The target was a DUF600 family protein from Thalassolituus maritimus.

Target sequence: MVNMSLTVDQIYEKIADNIVSSIDQKWEAAFIDFLYFGDAAEYKGTYIPEDGSEKTEFKVGYKNYKLLKELNLLTSTTQEPWNHARYVLSHNGEFSVTFEWDQDLTDEIEANS

Starting minibinder sequence: QILDRLVLFRAGPDAPPRLVRLAELIELGVPFSIERVEDNVYEVTIVSPDGSARTENVLELPRQ

Predicted starting complex, target first:
């Protein structure tokens, strides 16, 4: 019945669900920054608590890595490549995703190969 | 084997990321933890030296 691959929209929805389940206080906005360099990645999750306290970290985890890797496979092309994604989720369930090419990361990888 | 793999390391909130071997984190005294999440995949959590940042890295080793 189902293709074993997810659609881009399904990936976005699953990441949103994962973020909501990962934060145990009320928040205004949550962020995942994902840097992908092939067989490895770095990521960081943060959110802005609703109570006015400072920006706080949450564990992004392997479940979101898998989703973001799949997103890279589906969306990164030779015409529009990306190695940095920023996912932003608002408290009302709205999200946005920005893709960027981080040349400093690429240069660092090449310098270490 | 895994100690030779590269992770992104941030010395502080304003420092640019650098690729370092996981073994170098030991030499630098940087706290990190490793969890195997699949047979060939590891998640590494790294705390910056000033305690200001925590990042996660995933490393996929070649499949056999």
């Amino acid at each position: 019945m189902v293709n074993m691959s997810l659609t881009v929209d399904q990936i976005y929805e699953k990441i949103a669900d994962n973020i909501v389940s990962s934060i145990d206080q009320k928040w205004e906005a949550a962020f995942i920054d994902f840097l992908y360099f092939g067989d490895a990645a770095e990521y960081k999750g943060t959110y802005i608590p609703e109570d006015g306290s400072e920006k706080t970290e949450f564990k992004v985890g392997y479940k979101n890595y898998k989703l973001l890797k799949e997103l890279n496979l589906l969306t990164s092309t030779t015409q529009e490549p990306w190695n940095h994604a920023r996912y932003v989720l608002s408290h009302n369930g709205e999200f946005s995703v920005t893709f960027e090419w981080d040349q400093d990361l690429t240069d660092e990888i090449e310098a270490n190969s | 084997q895994i100690l030779d793999r590269l992770v992104l390391f941030r010395a502080g909130p304003d420092a640019p990321p650098r690729l370092v071997r996981l073994a170098e984190l030991i030499e630098l005294g940087v706290p990190f933890s490793i969890e195997r999440v699949e047979d060939n995949v590891y998640e590494v959590t790294i705390v910056s030296p000033d305690g200001s940042a925590r990042t996660e890295n995933v490393l996929e080793l070649p499949r056999q």

All structures and binding effects described here came from computation rather than measurement.

Trial 1 tested p.Val58Phe in binder strand 5, where valine made a backbone hydrogen bond with target Ala41 and lay against Tyr43 and Tyr65. Predicted binding was weaker, so the starting design remained the baseline. Phenylalanine also reached target Gly61 and Tyr62, but binder Glu43, Thr55 and Glu56 lost packing, suggesting that the ring crowded the interface.

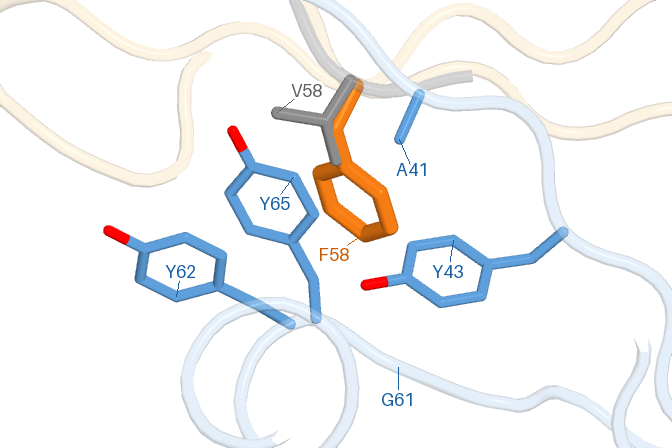
p.Val58Phe (old side chain gray, new orange) with target Ala41, Tyr43, Gly61, Tyr62 and Tyr65 (blue). Throughout, dashed lines are the polar contacts of just the one model drawn; the text goes by what most predictions agree on, which may be fewer bonds.

Trial 2, p.Arg54Glu, reversed the charge of a strand 5 residue joined to target Glu57 by a salt bridge and a backbone hydrogen bond. The swap was predicted to be neutral and was dropped. Only the backbone bond survived, so the salt bridge probably contributed little.

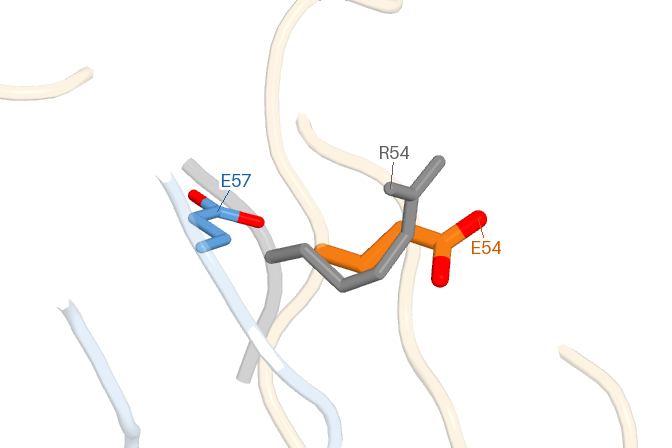
p.Arg54Glu with target Glu57.

Trial 3 introduced p.Arg18Tyr in strand 2, where arginine only grazed target Glu108. The modelled interface deteriorated. Tyrosine settled against target Phe37 and Ala40 in a shifted pose. Binder Arg21 and Glu43 gained contacts, while Arg5 and Leu6 parted from target Asp39 and Asn112, respectively. The ring may have drawn the binder into a less favorable position.

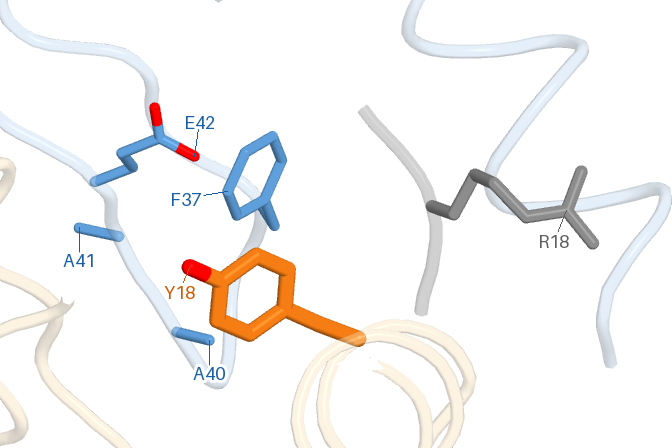
p.Arg18Tyr, with the old binder overlaid on the new pose, and target Phe37, Ala40, Ala41 and Glu42.

In trial 4, p.Arg5Ala shortened a loop residue that formed a salt bridge with target Asp39 and hydrogen-bonded to its backbone. Predicted binding was essentially unchanged, and arginine was kept. Alanine made no lasting contact, which implied that this link was dispensable.

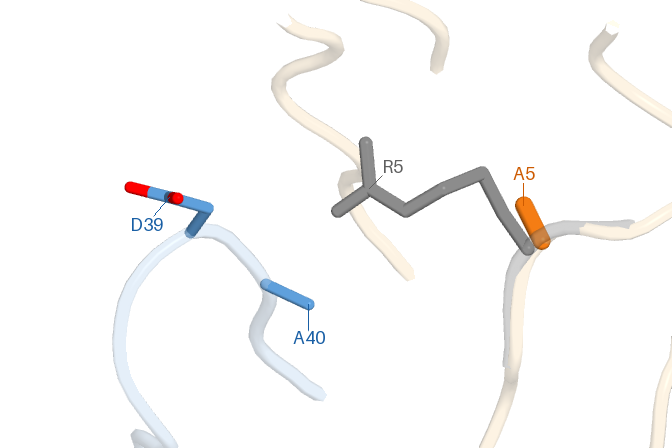
p.Arg5Ala with target Asp39 and Ala40.

Trial 5, p.Arg18Lys, revisited the strand 2 arginine that brushed target Glu108. The variant was predicted to bind about as well as the baseline, which was retained. Lysine rested against that glutamate without a salt bridge, and the exchange of like charges apparently mattered little.

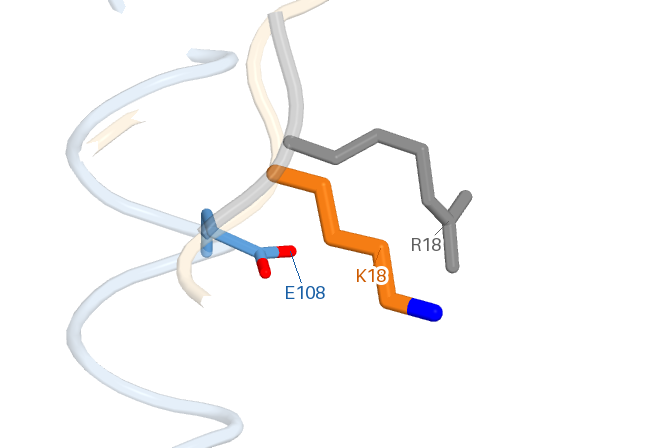
p.Arg18Lys with target Glu108.

Trial 6 tested p.Glu56Arg in strand 5. The glutamate paired with the backbone of target Tyr43, touched Tyr43, Lys59 and Val60, and hydrogen-bonded to the backbones of Val60 and Gly61. Predicted binding was stronger, and the variant became the baseline. Arginine kept the Tyr43 contacts and traded the others for a salt bridge with target Glu57. Elsewhere, binder Leu19 reached target Leu105, while binder Arg5 and Glu43 lost their salt bridges. Removing a negative charge near target Glu57 was a plausible source of the gain.

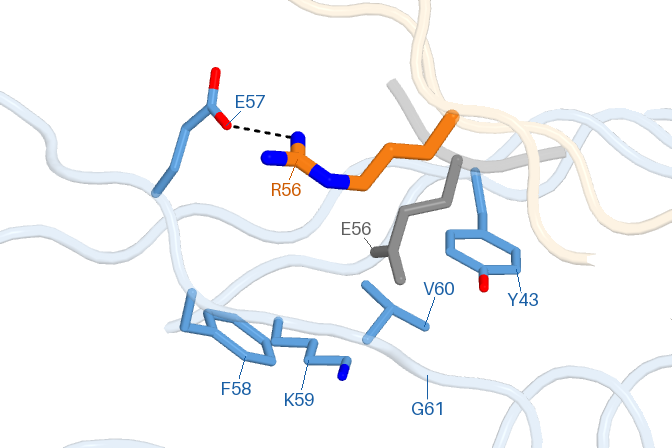
p.Glu56Arg with target Tyr43 and Glu57 through Gly61.

In trial 7, p.Glu43Phe replaced a strand 4 glutamate that hydrogen-bonded to target Tyr43. The swap was predicted to be deleterious. Phenylalanine lay against target Tyr43, Lys59, Gly61 and Tyr62, but the hydrogen bond disappeared, and binder Leu8, Arg56 and Asn57 lost packing. The added nonpolar surface apparently did not compensate.

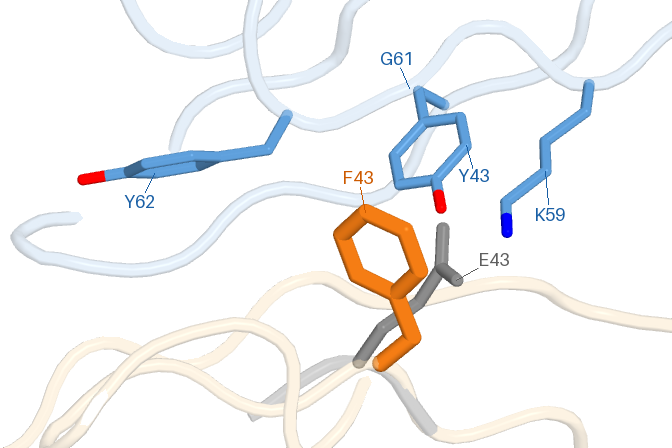
p.Glu43Phe with target Tyr43, Lys59, Gly61 and Tyr62.

Trial 8, p.Arg21Tyr, changed a strand 2 residue with no persistent target contact. The modelled interface neither improved nor deteriorated, and the baseline stood. Tyrosine merely skimmed target Asn112, probably too lightly to matter.

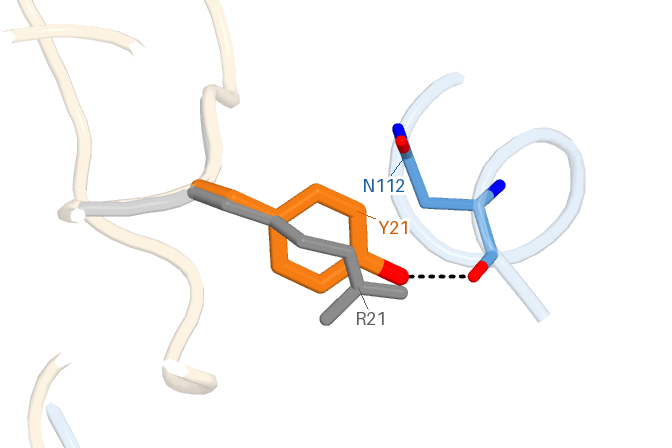
p.Arg21Tyr with target Asn112.

Trial 9 introduced p.Asn57Gly in strand 5, where asparagine leaned on target Glu42. Predicted binding was far weaker. Glycine made only glancing contact with target Ala41, Glu42 and Tyr43, and binder Leu8 separated from target Leu35. Removing the side chain probably left a gap and made the pairing strand more flexible.

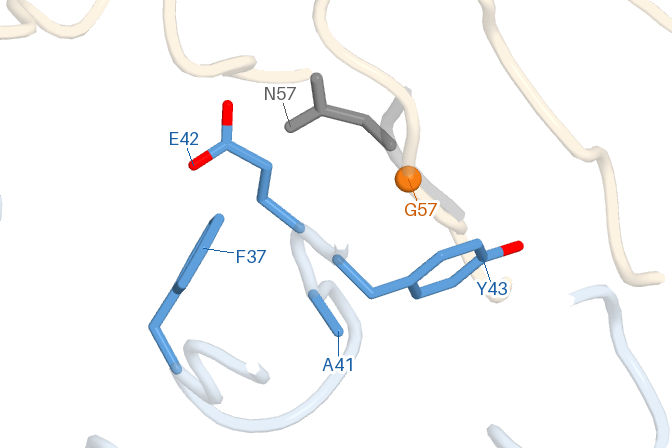
p.Asn57Gly with target Phe37, Ala41, Glu42 and Tyr43.

Trial 10, p.Arg56His, replaced the strand 5 arginine that paired with target Tyr43 and formed a salt bridge with target Glu57. It was predicted to be neutral and was not adopted. Histidine preserved the Tyr43 contacts and hydrogen-bonded to the glutamate, while binder Glu43 regained its salt bridge with target Lys59. A full positive charge thus seemed unnecessary.

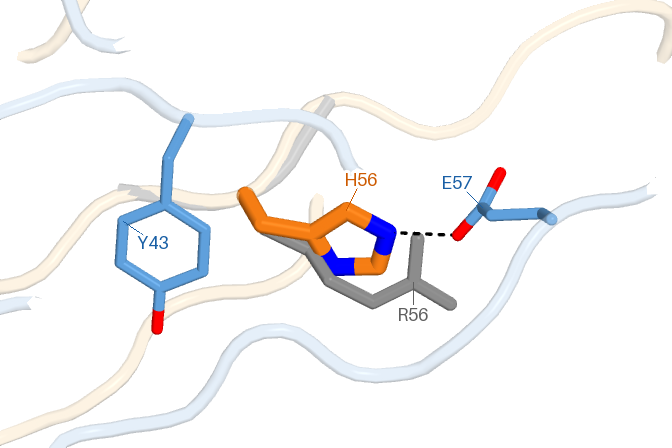
p.Arg56His with target Tyr43 and Glu57.

In trial 11, p.Arg56Lys exchanged the same partner of target Tyr43 and Glu57. Predicted binding stayed about level, and arginine remained. Lysine held the Tyr43 contacts but made no salt bridge, supporting the inference that the earlier gain came mainly from removing binder Glu56.

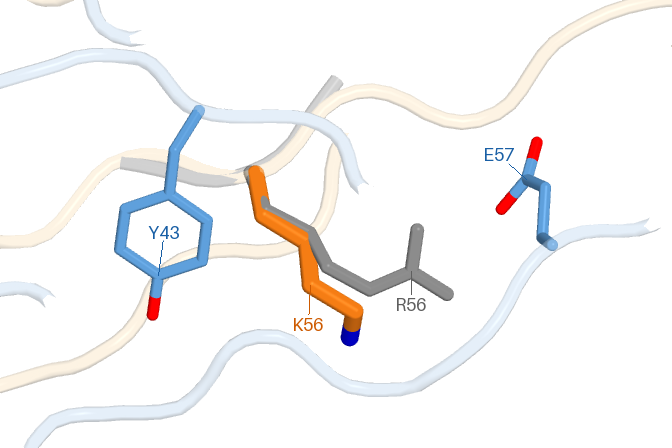
p.Arg56Lys with target Tyr43 and Glu57.

Trial 12 tested p.Glu60Trp in strand 5. The glutamate paired with the backbone of target Asp39, close to its like charge, and made a hydrogen bond with target Tyr65 and a salt bridge with Lys69. The variant was predicted to bind worse. Of these partners, tryptophan retained only Asp39. Losing the polar interactions probably outweighed both the relief of repulsion and the contacts gained elsewhere.

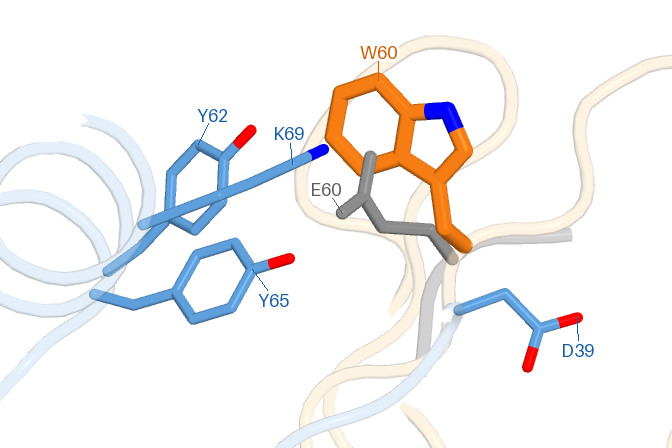
p.Glu60Trp with target Asp39, Tyr62, Tyr65 and Lys69.

Trial 13 introduced p.Leu19Pro in strand 2, where leucine touched target Phe37, Leu105, Glu108 and Ile109 and made a backbone hydrogen bond to Glu108. The modelled interface improved, and the swap joined the baseline. Proline, which has no amide hydrogen, lost that bond and contacted only Glu108 and Ile109. However, binder Leu6 now met target Ile109, binder Pro17 met target Leu35, and binder Arg21 hydrogen-bonded to the backbone of target Asn112. The compact, rigid ring may have let its neighbors sit closer to the target.

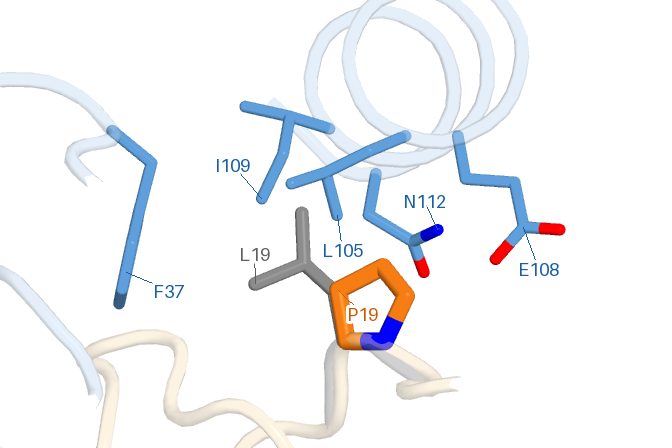
p.Leu19Pro with target Phe37, Leu105, Glu108, Ile109 and Asn112.

Trial 14, p.Asn57Phe, changed the strand 5 asparagine, which by then lay against target Ala41 and Glu42. The swap was predicted to be strongly deleterious. Phenylalanine touched only Glu42, and binder Leu6, Leu8 and Arg10 lost packing against target Ile109, Leu35 and Glu42, respectively. Its bulk probably wedged the surfaces apart.

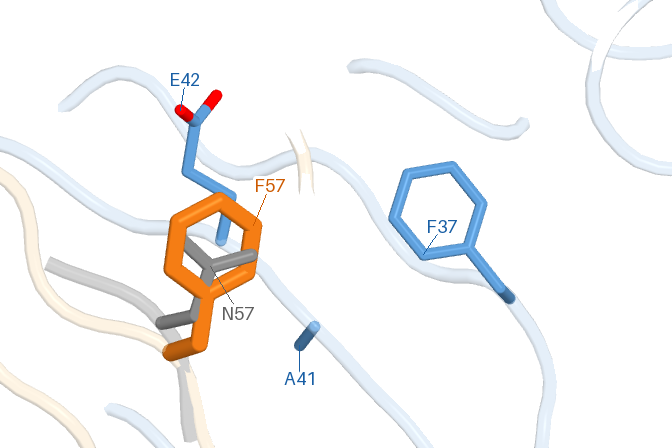
p.Asn57Phe with target Phe37, Ala41 and Glu42.

In trial 15, p.Glu38Asp shortened a strand 3 side chain resting on target Tyr62. Predicted binding was similar, and glutamate was kept. Aspartate maintained the contact and added a hydrogen bond to that tyrosine, perhaps worth little in competition with water.

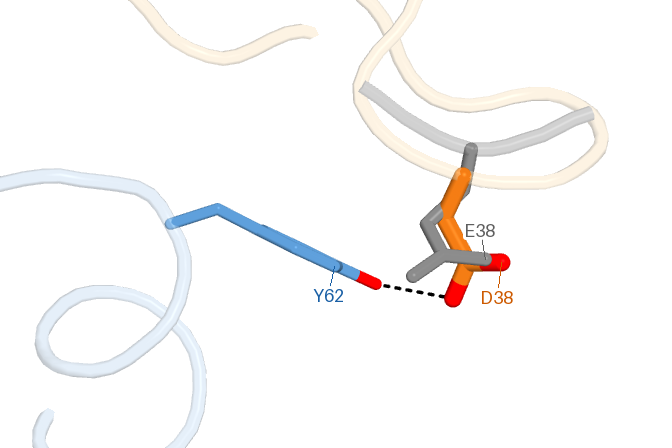
p.Glu38Asp with target Tyr62.

Trial 16 tested p.Glu43Pro at the strand 4 glutamate hydrogen-bonded to target Tyr43. This variant was predicted to bind worse. Proline made no stable target contact, and binder Arg10 lost packing against target Glu42. As with phenylalanine here, the missing hydrogen bond was a likely cause, although proline may also have distorted the strand.

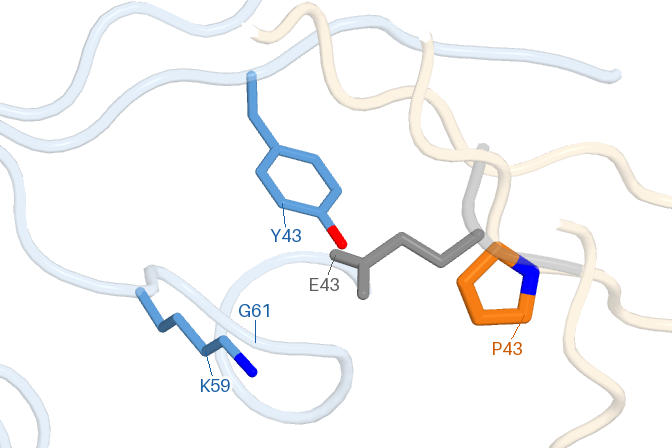
p.Glu43Pro with target Tyr43, Lys59 and Gly61.

Trial 17, p.Asn57Leu, replaced the strand 5 asparagine beside target Ala41 and Glu42 with a nonpolar residue of similar size. Predicted binding was weaker. Leucine touched target Phe37 and Glu42 but not Ala41, and binder Arg10 and Pro17 lost packing. The penalty was milder than for glycine or phenylalanine, suggesting that size mattered along with asparagine's shape or polarity.

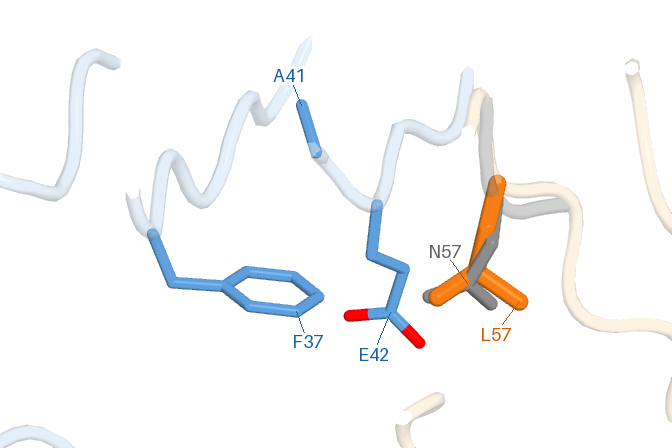
p.Asn57Leu with target Phe37, Ala41 and Glu42.

The best design overall was p.Leu19Pro/p.Glu56Arg. It was predicted to bind far better than the starting design, and its interface was modelled with confidence.

Final sequence: QILDRLVLFRAGPDAPPRPVRLAELIELGVPFSIERVEDNVYEVTIVSPDGSARTRNVLELPRQ

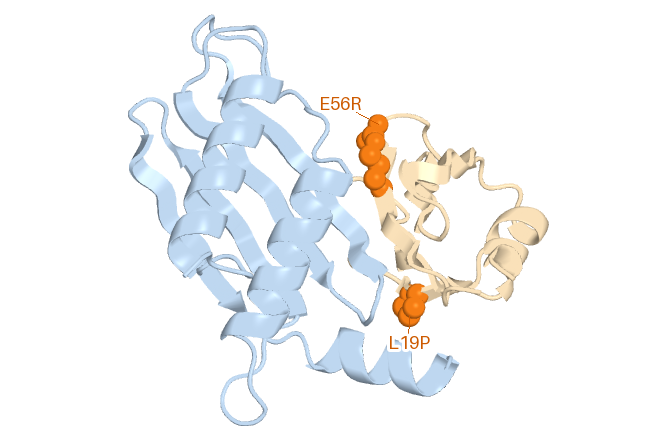
The final complex, with the target pale blue, the binder pale orange and the p.Leu19Pro/p.Glu56Arg side chains as orange spheres.

The predictions favored a binder strand whose positions 56, 58 and 60 paired with the backbones of target Tyr43, Ala41 and Asp39. Along that strand, they preferred arginine, lysine or histidine to glutamate at 56, asparagine at 57, a compact valine at 58, and glutamate at 60 to engage target Tyr65 and Lys69. Beside it, they favored binder Glu43 as a hydrogen-bond partner for target Tyr43, and proline over leucine at binder position 19, against the target helix bearing Glu108 and Ile109. Binder Leu6 and Leu8 covered a nonpolar patch of target Leu35, Phe37, Leu105 and Ile109, binder Val37 and Val41 met target Tyr62, and binder Arg10 formed a salt bridge with target Glu42, although none of these positions was varied.

Binder positions 5, 21, 38 and 54 tolerated the swaps tried. The predictions disfavored the aromatic residues tested at 18, 43, 57, 58 and 60, even where they added contacts, as well as glycine or leucine at 57 and proline at 43.